Q: The target is a bacterial single-stranded DNA-binding protein.

Target sequence: MFQQTLIVGRIGRDPEMRYTPGGIPVTNFSVAVDRRWTDANGQTQEKVTWFRIICWRKLAEVTAQYVKKGQRILVAGDIEATAWLDRDGTPRASLELTAERVRFLSDRERETEGEGGPPAEVVAEGDKEAVAGGELPF

Starting antibody Fv, with each chain numbered sequentially: VH: EVQLQQSGAELVKPGASVKLSCKASGYTATYTEMHWVKQRPGRGLEWIGRIVTSIGITKYNLKFKSKATLTVDKPSSTAYMQLSSLTSEDSAVYYCARTDVDDDKLKYYWGQGTTLTVSS VL: QAVVTQESALTTSPGETVTLTCRSSTGADLTGHAVNWVQEKPRHLFTGLIGGTSNRNPGVPARFSGSLIGNKAALTITGAQTEDEAIYFCALQGADFTVFGGGTKLTVL

Backbone model:
């Protein structure tokens, strides 16, 4: 069995890192992926799909440090759809992408920023919890 | 089964720098942080900072941001803390403390400590 | 910035159950943090006991257990032994910092 999902989009807000009770760092952030087209009437249409990105361990630290609102990012990983009712009883859904690797698409090497920029690409180490207890981490 | 062996006691003069080491032996976990801690009599334990050993990303207690620099040498499994511009306030016992996480289970290991004395 | 407090001292007897606490000073929920426990014996002998709230280090006796509910973490020693006489620190590990409690001196008489 195999799944691979790749998205390219823009970061919706700065990430938040926390620790699980078991001591694993996790970082969450959102990525907007837009699609634009011209419909049969010649009008421009736009759809934005939001993904919640979940980064564990090493990826949690890297994304907590380098992810900033508005940056372009490529994320590869395993996707899951979740649904729930909020406090008001409104149905909500989320596309949750557990990251295996990330690639920062900002042109940071051409900027005059002081500190070194993010790594070009970061790959998750063997995180068995992030793989839902699997033996092979991404 | 992880053991942390810290470098020996140091006697240094004010204004100097010192580099303390912490060598790990034993199993390497999927995710590892090395933390550094200061202990002075009557002052409890103060967290200095930590480094994610696989990627070198650091976080510091703001109190120590200009005092301490954390590095790691992965081939030798050795973490380092450099303390600069030493004063008598830096005289303390310094510990490395490691958090190893495998399978959502954190294991917490401490070194034996290094005594630093800053004296004229 | 979170600060935690511990009892300064507790006294127990061999065979008794004793609970040491590590409480948020502001009453804030400790969720999103990891709580670790370390034992200090004389001559600066530090031994990690509990990591990530409840996980015992290898070789740590089963009489030590940890828990976290809301604003309070606890270390429980079920059937205390005389060798458990020590100072116990909690460490609250968060994204940008770790903070230690003041330590609890446990006396076993």

A: Every structure and binding outcome discussed here is a computed prediction, not a measurement.

Q: Do VH Y31F and VH I57D leave the target bound more firmly than the starting baseline does?

A: No, far less firmly, according to the prediction. VH Y31 rests against target P25, R57, K58 and E61 and hydrogen-bonds to E61, while VH I57 lies against target V62 and Q65. Phenylalanine lacks the hydroxyl, and aspartate puts a charge where a hydrophobic contact was. Either could hurt, but the candidate has no reliable pose to inspect.

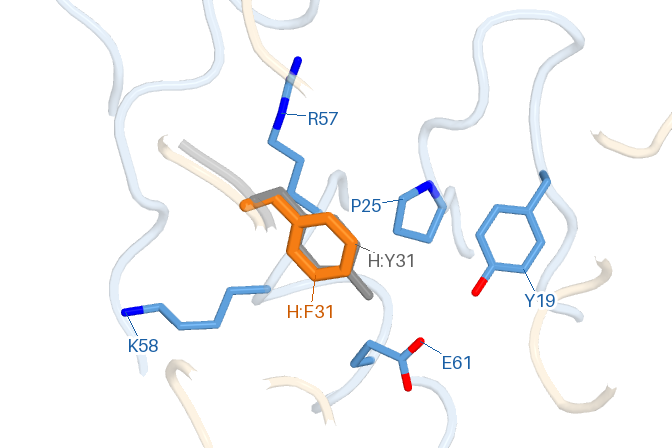
VH Y31F is overlaid on the baseline pose near target P25, R57, K58 and E61, with the old side chain gray, the new one orange and target residues blue. Each close-up shows one of several predicted models, with close polar atoms joined by dashes; only those that persist from model to model count as bonds in the text.

Q: Does VH S54H with VL G94A strengthen binding?

A: No, predicted binding gets much weaker. VH S54 only grazes target K58 and E125, as VL G94 does target Y19. Both replacements are larger, so crowding is possible, but no dependable placement emerges and those faint contacts do not explain the loss.

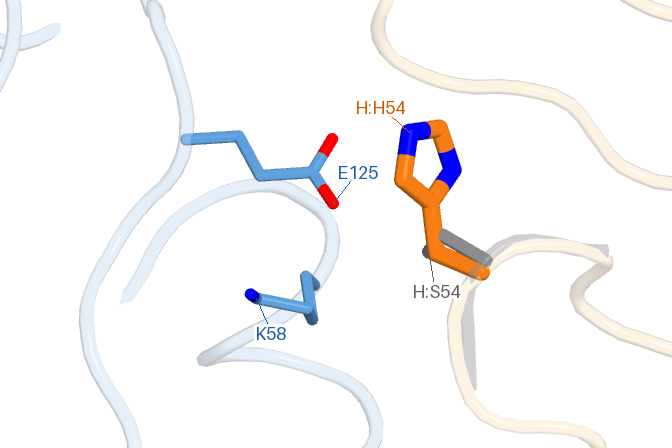
VH S54H is overlaid on the baseline pose beside target K58 and E125.

Q: Is VH Y31R with VH R50K a gain or a loss for binding?

A: Seemingly a large loss, and the modelled complex becomes uncertain. VH Y31 gives up its aromatic packing, and VH R50 is the salt-bridge partner of target E61. Lysine keeps the charge but may not match arginine's reach and geometry. The two effects cannot be separated.

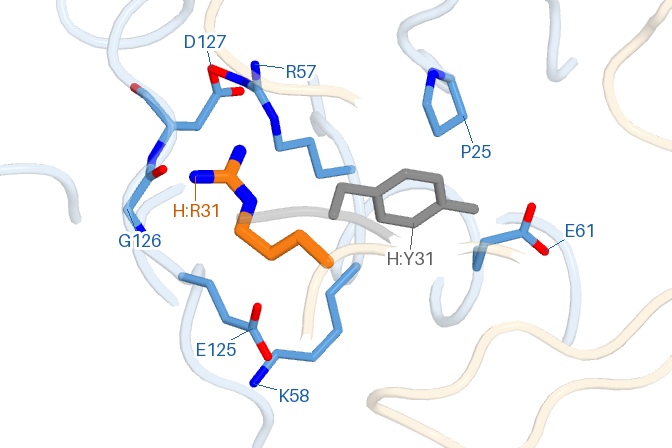
VH Y31R is overlaid on the baseline pose near target P25, R57, K58 and E61.

Q: Is the binder improved by VH R50M and VH D104N?

A: It appears not; predicted binding worsens sharply, with no trustworthy pose. Methionine cannot form the salt bridge to target E61, a plausible cause. However, VH D104, which sits against target I24, loses its charge too and may share the blame.

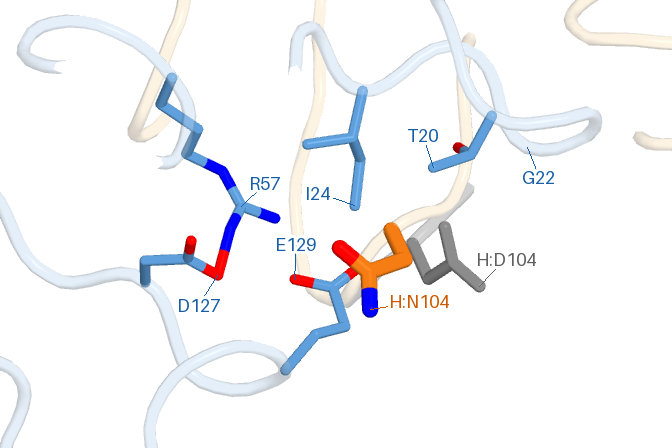
VH D104N is overlaid on the baseline pose near target G22, I24 and R57.

Q: Would VL G32Q outcompete the baseline for the target?

A: No, it is expected to lose badly. VL G32, in CDR-L1, makes a backbone-to-backbone hydrogen bond with target Y19. Glycine may permit a close approach or loop shape that glutamine cannot, although the candidate's placement is too uncertain to confirm this.

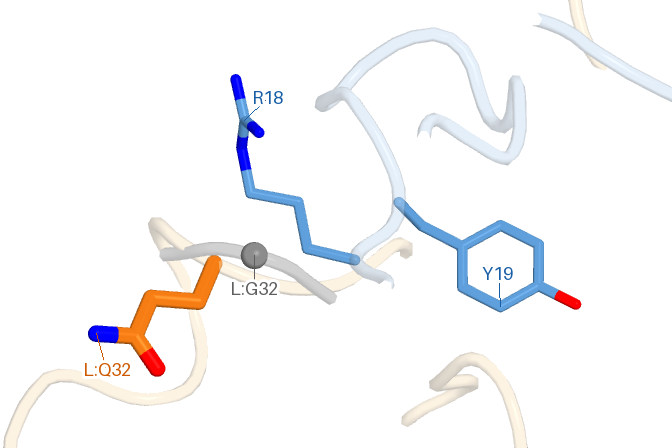
VL G32Q is overlaid on the baseline pose beside target R18 and Y19.

Q: Do VH S54D and VL D96N leave the target more firmly bound?

A: Yes, more firmly in the prediction, and this becomes the baseline. In CDR-H2, the serine that merely brushed target K58 is now an aspartate forming a salt bridge with it. VL position 96 has no consistent target contact before or after. The new charge pair is the likelier explanation, though neither change is tested alone.

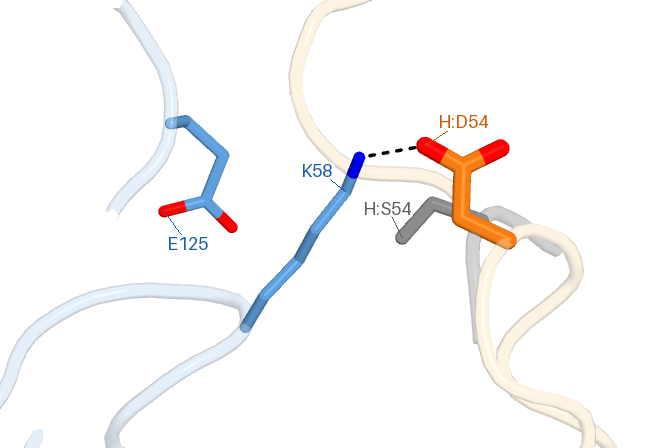
VH S54D is shown with target K58 and E125.

Q: Does VH V52T with VL Q93W strengthen binding?

A: No, computed binding gets far weaker, and no convincing pose remains. VH V52 leans on target E61, while VL Q93 both lies against target Y19 and hydrogen-bonds to it. Tryptophan may be too bulky there, or threonine's polarity may spoil the valine's fit.

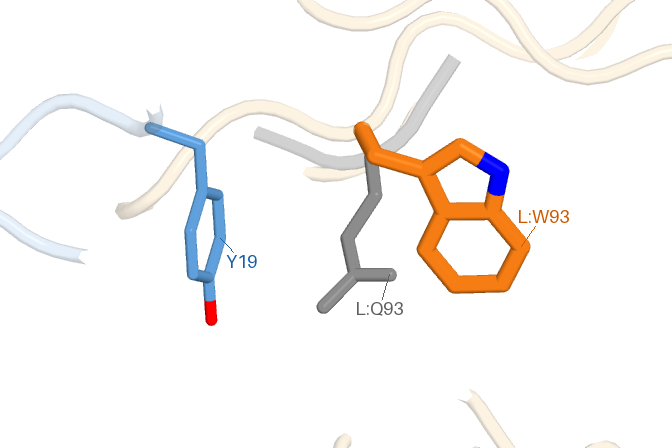
VL Q93W is shown with target Y19.

Q: Is VL A34V with VL G52D a gain or a loss?

A: Seemingly a heavy loss in predicted binding. VL A34 nestles against target Y19, and VL G52 skims target P21, G22 and G23. Both sites may need small residues, but with no reliable pose for the pair, that remains an inference.

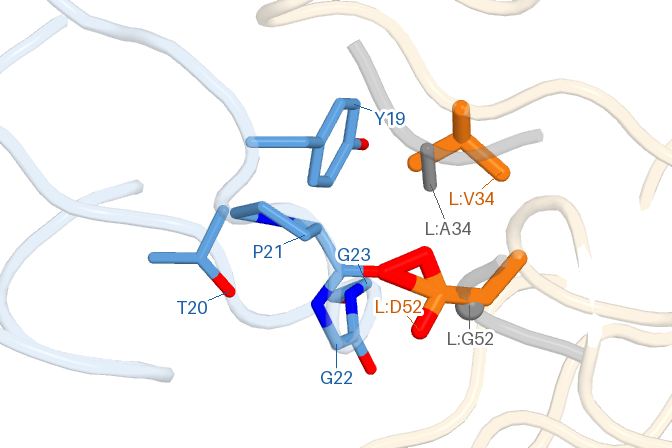
VL G52D and VL A34V are shown with target Y19 through G23.

Q: Is the binder improved by VH E33V?

A: It appears so; predicted binding improves, and the change joins the baseline. This CDR-H1 glutamate hydrogen-bonds to target Y19 but also sits close to the negative charge of target E61. Valine gives up the bond and only lightly touches E61. Relief from charge repulsion probably outweighs the lost hydrogen bond.

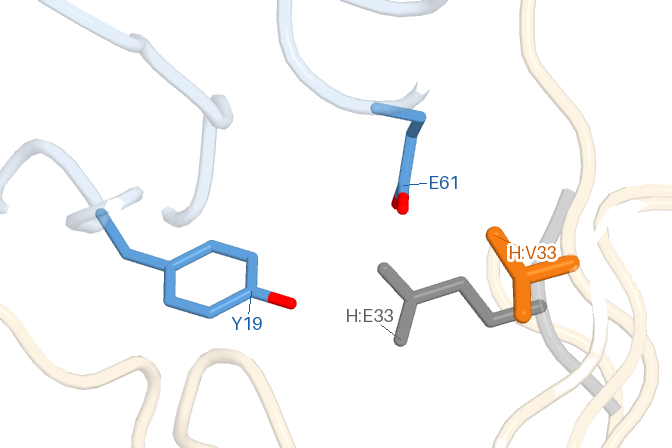
VH E33V is shown with target Y19 and E61.

Q: Would a candidate with VH T32N and VL Q93M outcompete the baseline?

A: Yes, the prediction suggests it would, and both changes carry forward. In CDR-L3, methionine keeps glutamine's packing against target Y19 without its hydrogen bond. A flexible, nonpolar side chain may suit that aromatic ring better. VH position 32 makes no lasting target contact in either form, but an indirect contribution cannot be excluded.

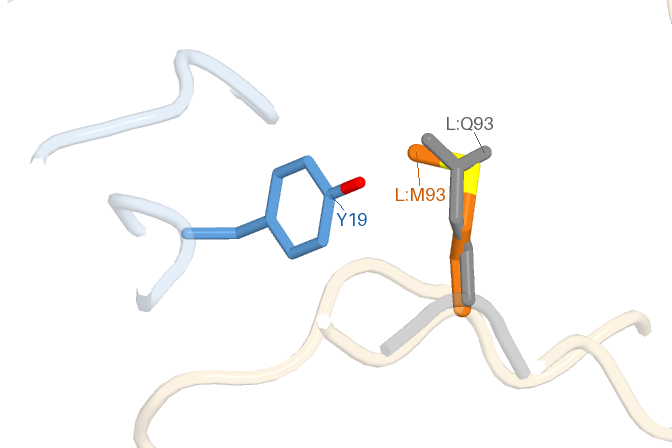
VL Q93M is shown with target Y19.

Q: Do VH V33P and VL M93R leave the target more firmly bound?

A: No, less firmly, as modelled. Proline loses the faint contact with target E61, while arginine still lies against target Y19. VH I55 gains contact with target V62 and the VL G94 backbone gains a hydrogen bond to Y19, but VL T53 loses its bond to the target P21 backbone. Proline's rigidity or arginine's charge may shift the fit unfavorably.

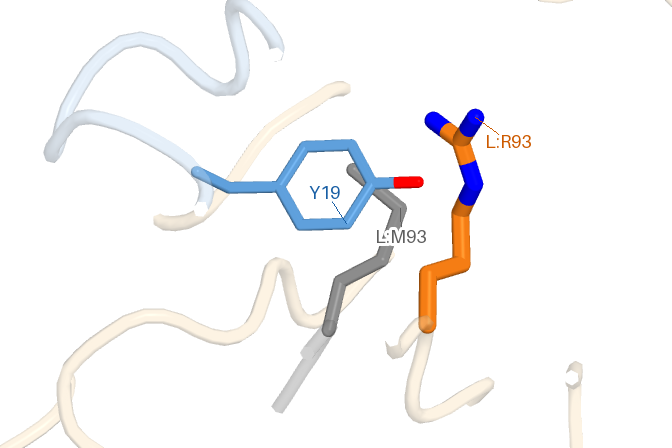
VL M93R is shown with target Y19.

Q: Does VH V52Y strengthen binding?

A: No, predicted binding stays about the same, so the baseline keeps valine. Tyrosine reaches target K58 as well as E61. Meanwhile, VH Y31 loses contact with K58, and the VL T31 backbone loses a hydrogen bond to target R18. The gain and losses may cancel.

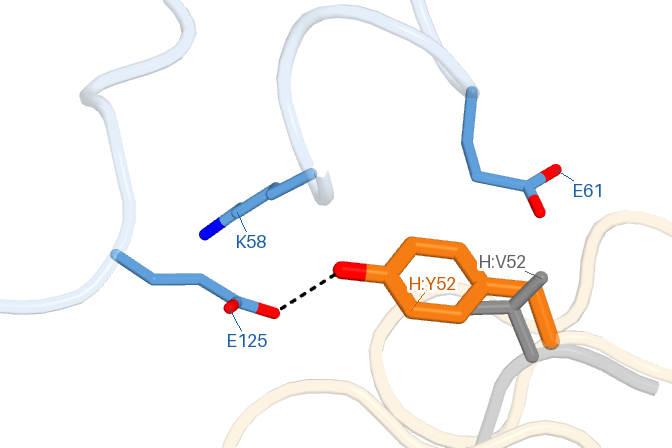
VH V52Y is shown with target K58, E61 and E125.

Q: Is VH D104L with VH L106E a gain or a loss?

A: Seemingly a loss for computed binding. In the current baseline, VH D104 in CDR-H3 forms a salt bridge with target R57; leucine only grazes R57 and I24. VH E106 keeps contact with target G23 and adds a backbone hydrogen bond to G22. However, VL T31, T53 and M93 lose their respective interactions with target R18, P21 and Y19. The missing salt bridge and the disturbed VL contacts could both contribute.

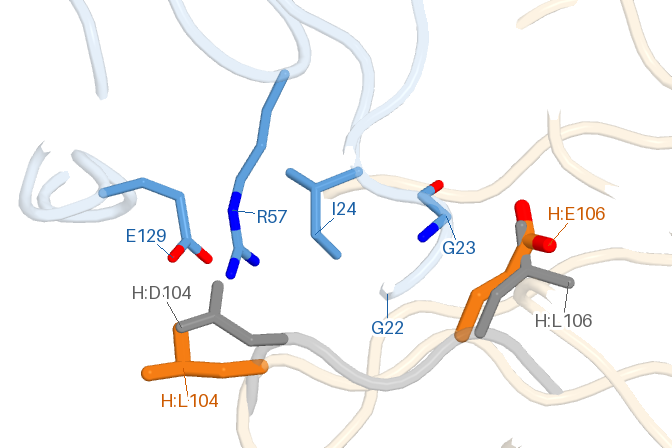
VH L106E and VH D104L are shown with target G22, G23, I24 and R57.

Q: Is the binder improved by VH R50Y and VH V52N?

A: It appears not; predicted binding worsens greatly. Both new residues hydrogen-bond to target E61, and asparagine retains valine's packing there, but the salt bridge from VH R50 is gone. Neutral hydrogen bonds may be a poor substitute for it, although VH V52N could carry its own cost.

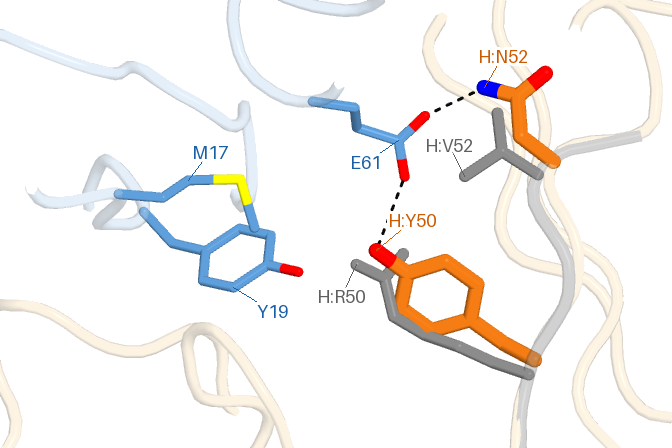
VH R50Y and VH V52N are shown with target M17, Y19 and E61.

Q: Which design is best overall?

A: The baseline carrying VH T32N, E33V and S54D with VL Q93M and D96N. It is predicted to bind far better than the starting design, and its interface is modelled with confidence.

Final sequence: VH: EVQLQQSGAELVKPGASVKLSCKASGYTATYNVMHWVKQRPGRGLEWIGRIVTDIGITKYNLKFKSKATLTVDKPSSTAYMQLSSLTSEDSAVYYCARTDVDDDKLKYYWGQGTTLTVSS VL: QAVVTQESALTTSPGETVTLTCRSSTGADLTGHAVNWVQEKPRHLFTGLIGGTSNRNPGVPARFSGSLIGNKAALTITGAQTEDEAIYFCALMGANFTVFGGGTKLTVL

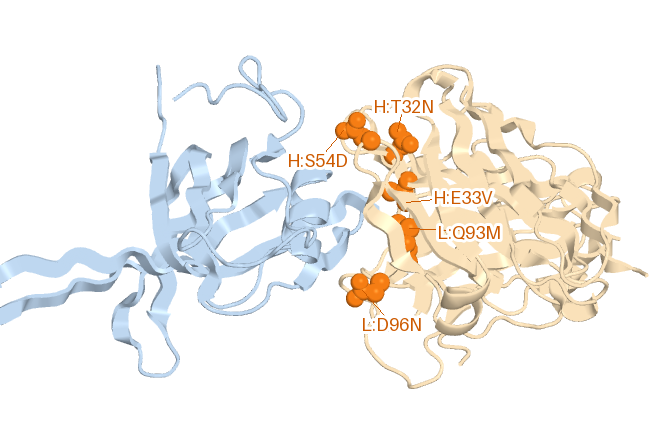
The whole final complex is shown with the target pale blue, the binder pale orange and the side chains that differ from the start as orange spheres.

Q: What does this target want from a binder?

A: The predictions favor complementary charges on and beside the target's helix: VH R50 for target E61, VH D54 for target K58 and VH D104 for target R57. They also favor neutral valine over glutamate at VH 33, near E61. Around these, VH Y31 supplies an aromatic ring and a hydrogen bond, while VH V52, I55, I57, V101 and L106 supply nonpolar packing.

Along target M17 to G22, they favor small residues at VL G32 and A34, methionine at VL 93 against Y19, and hydrogen bonds from VL T53 and N55 to the target's backbone.

They argue against glutamine at VL 32 and, less directly, against replacing VH Y31 or R50, putting tryptophan or arginine at VL 93, or enlarging VL A34 and G52, since those losses come from paired changes. Extra contacts alone do not improve predicted binding; charge and fit appear to matter more.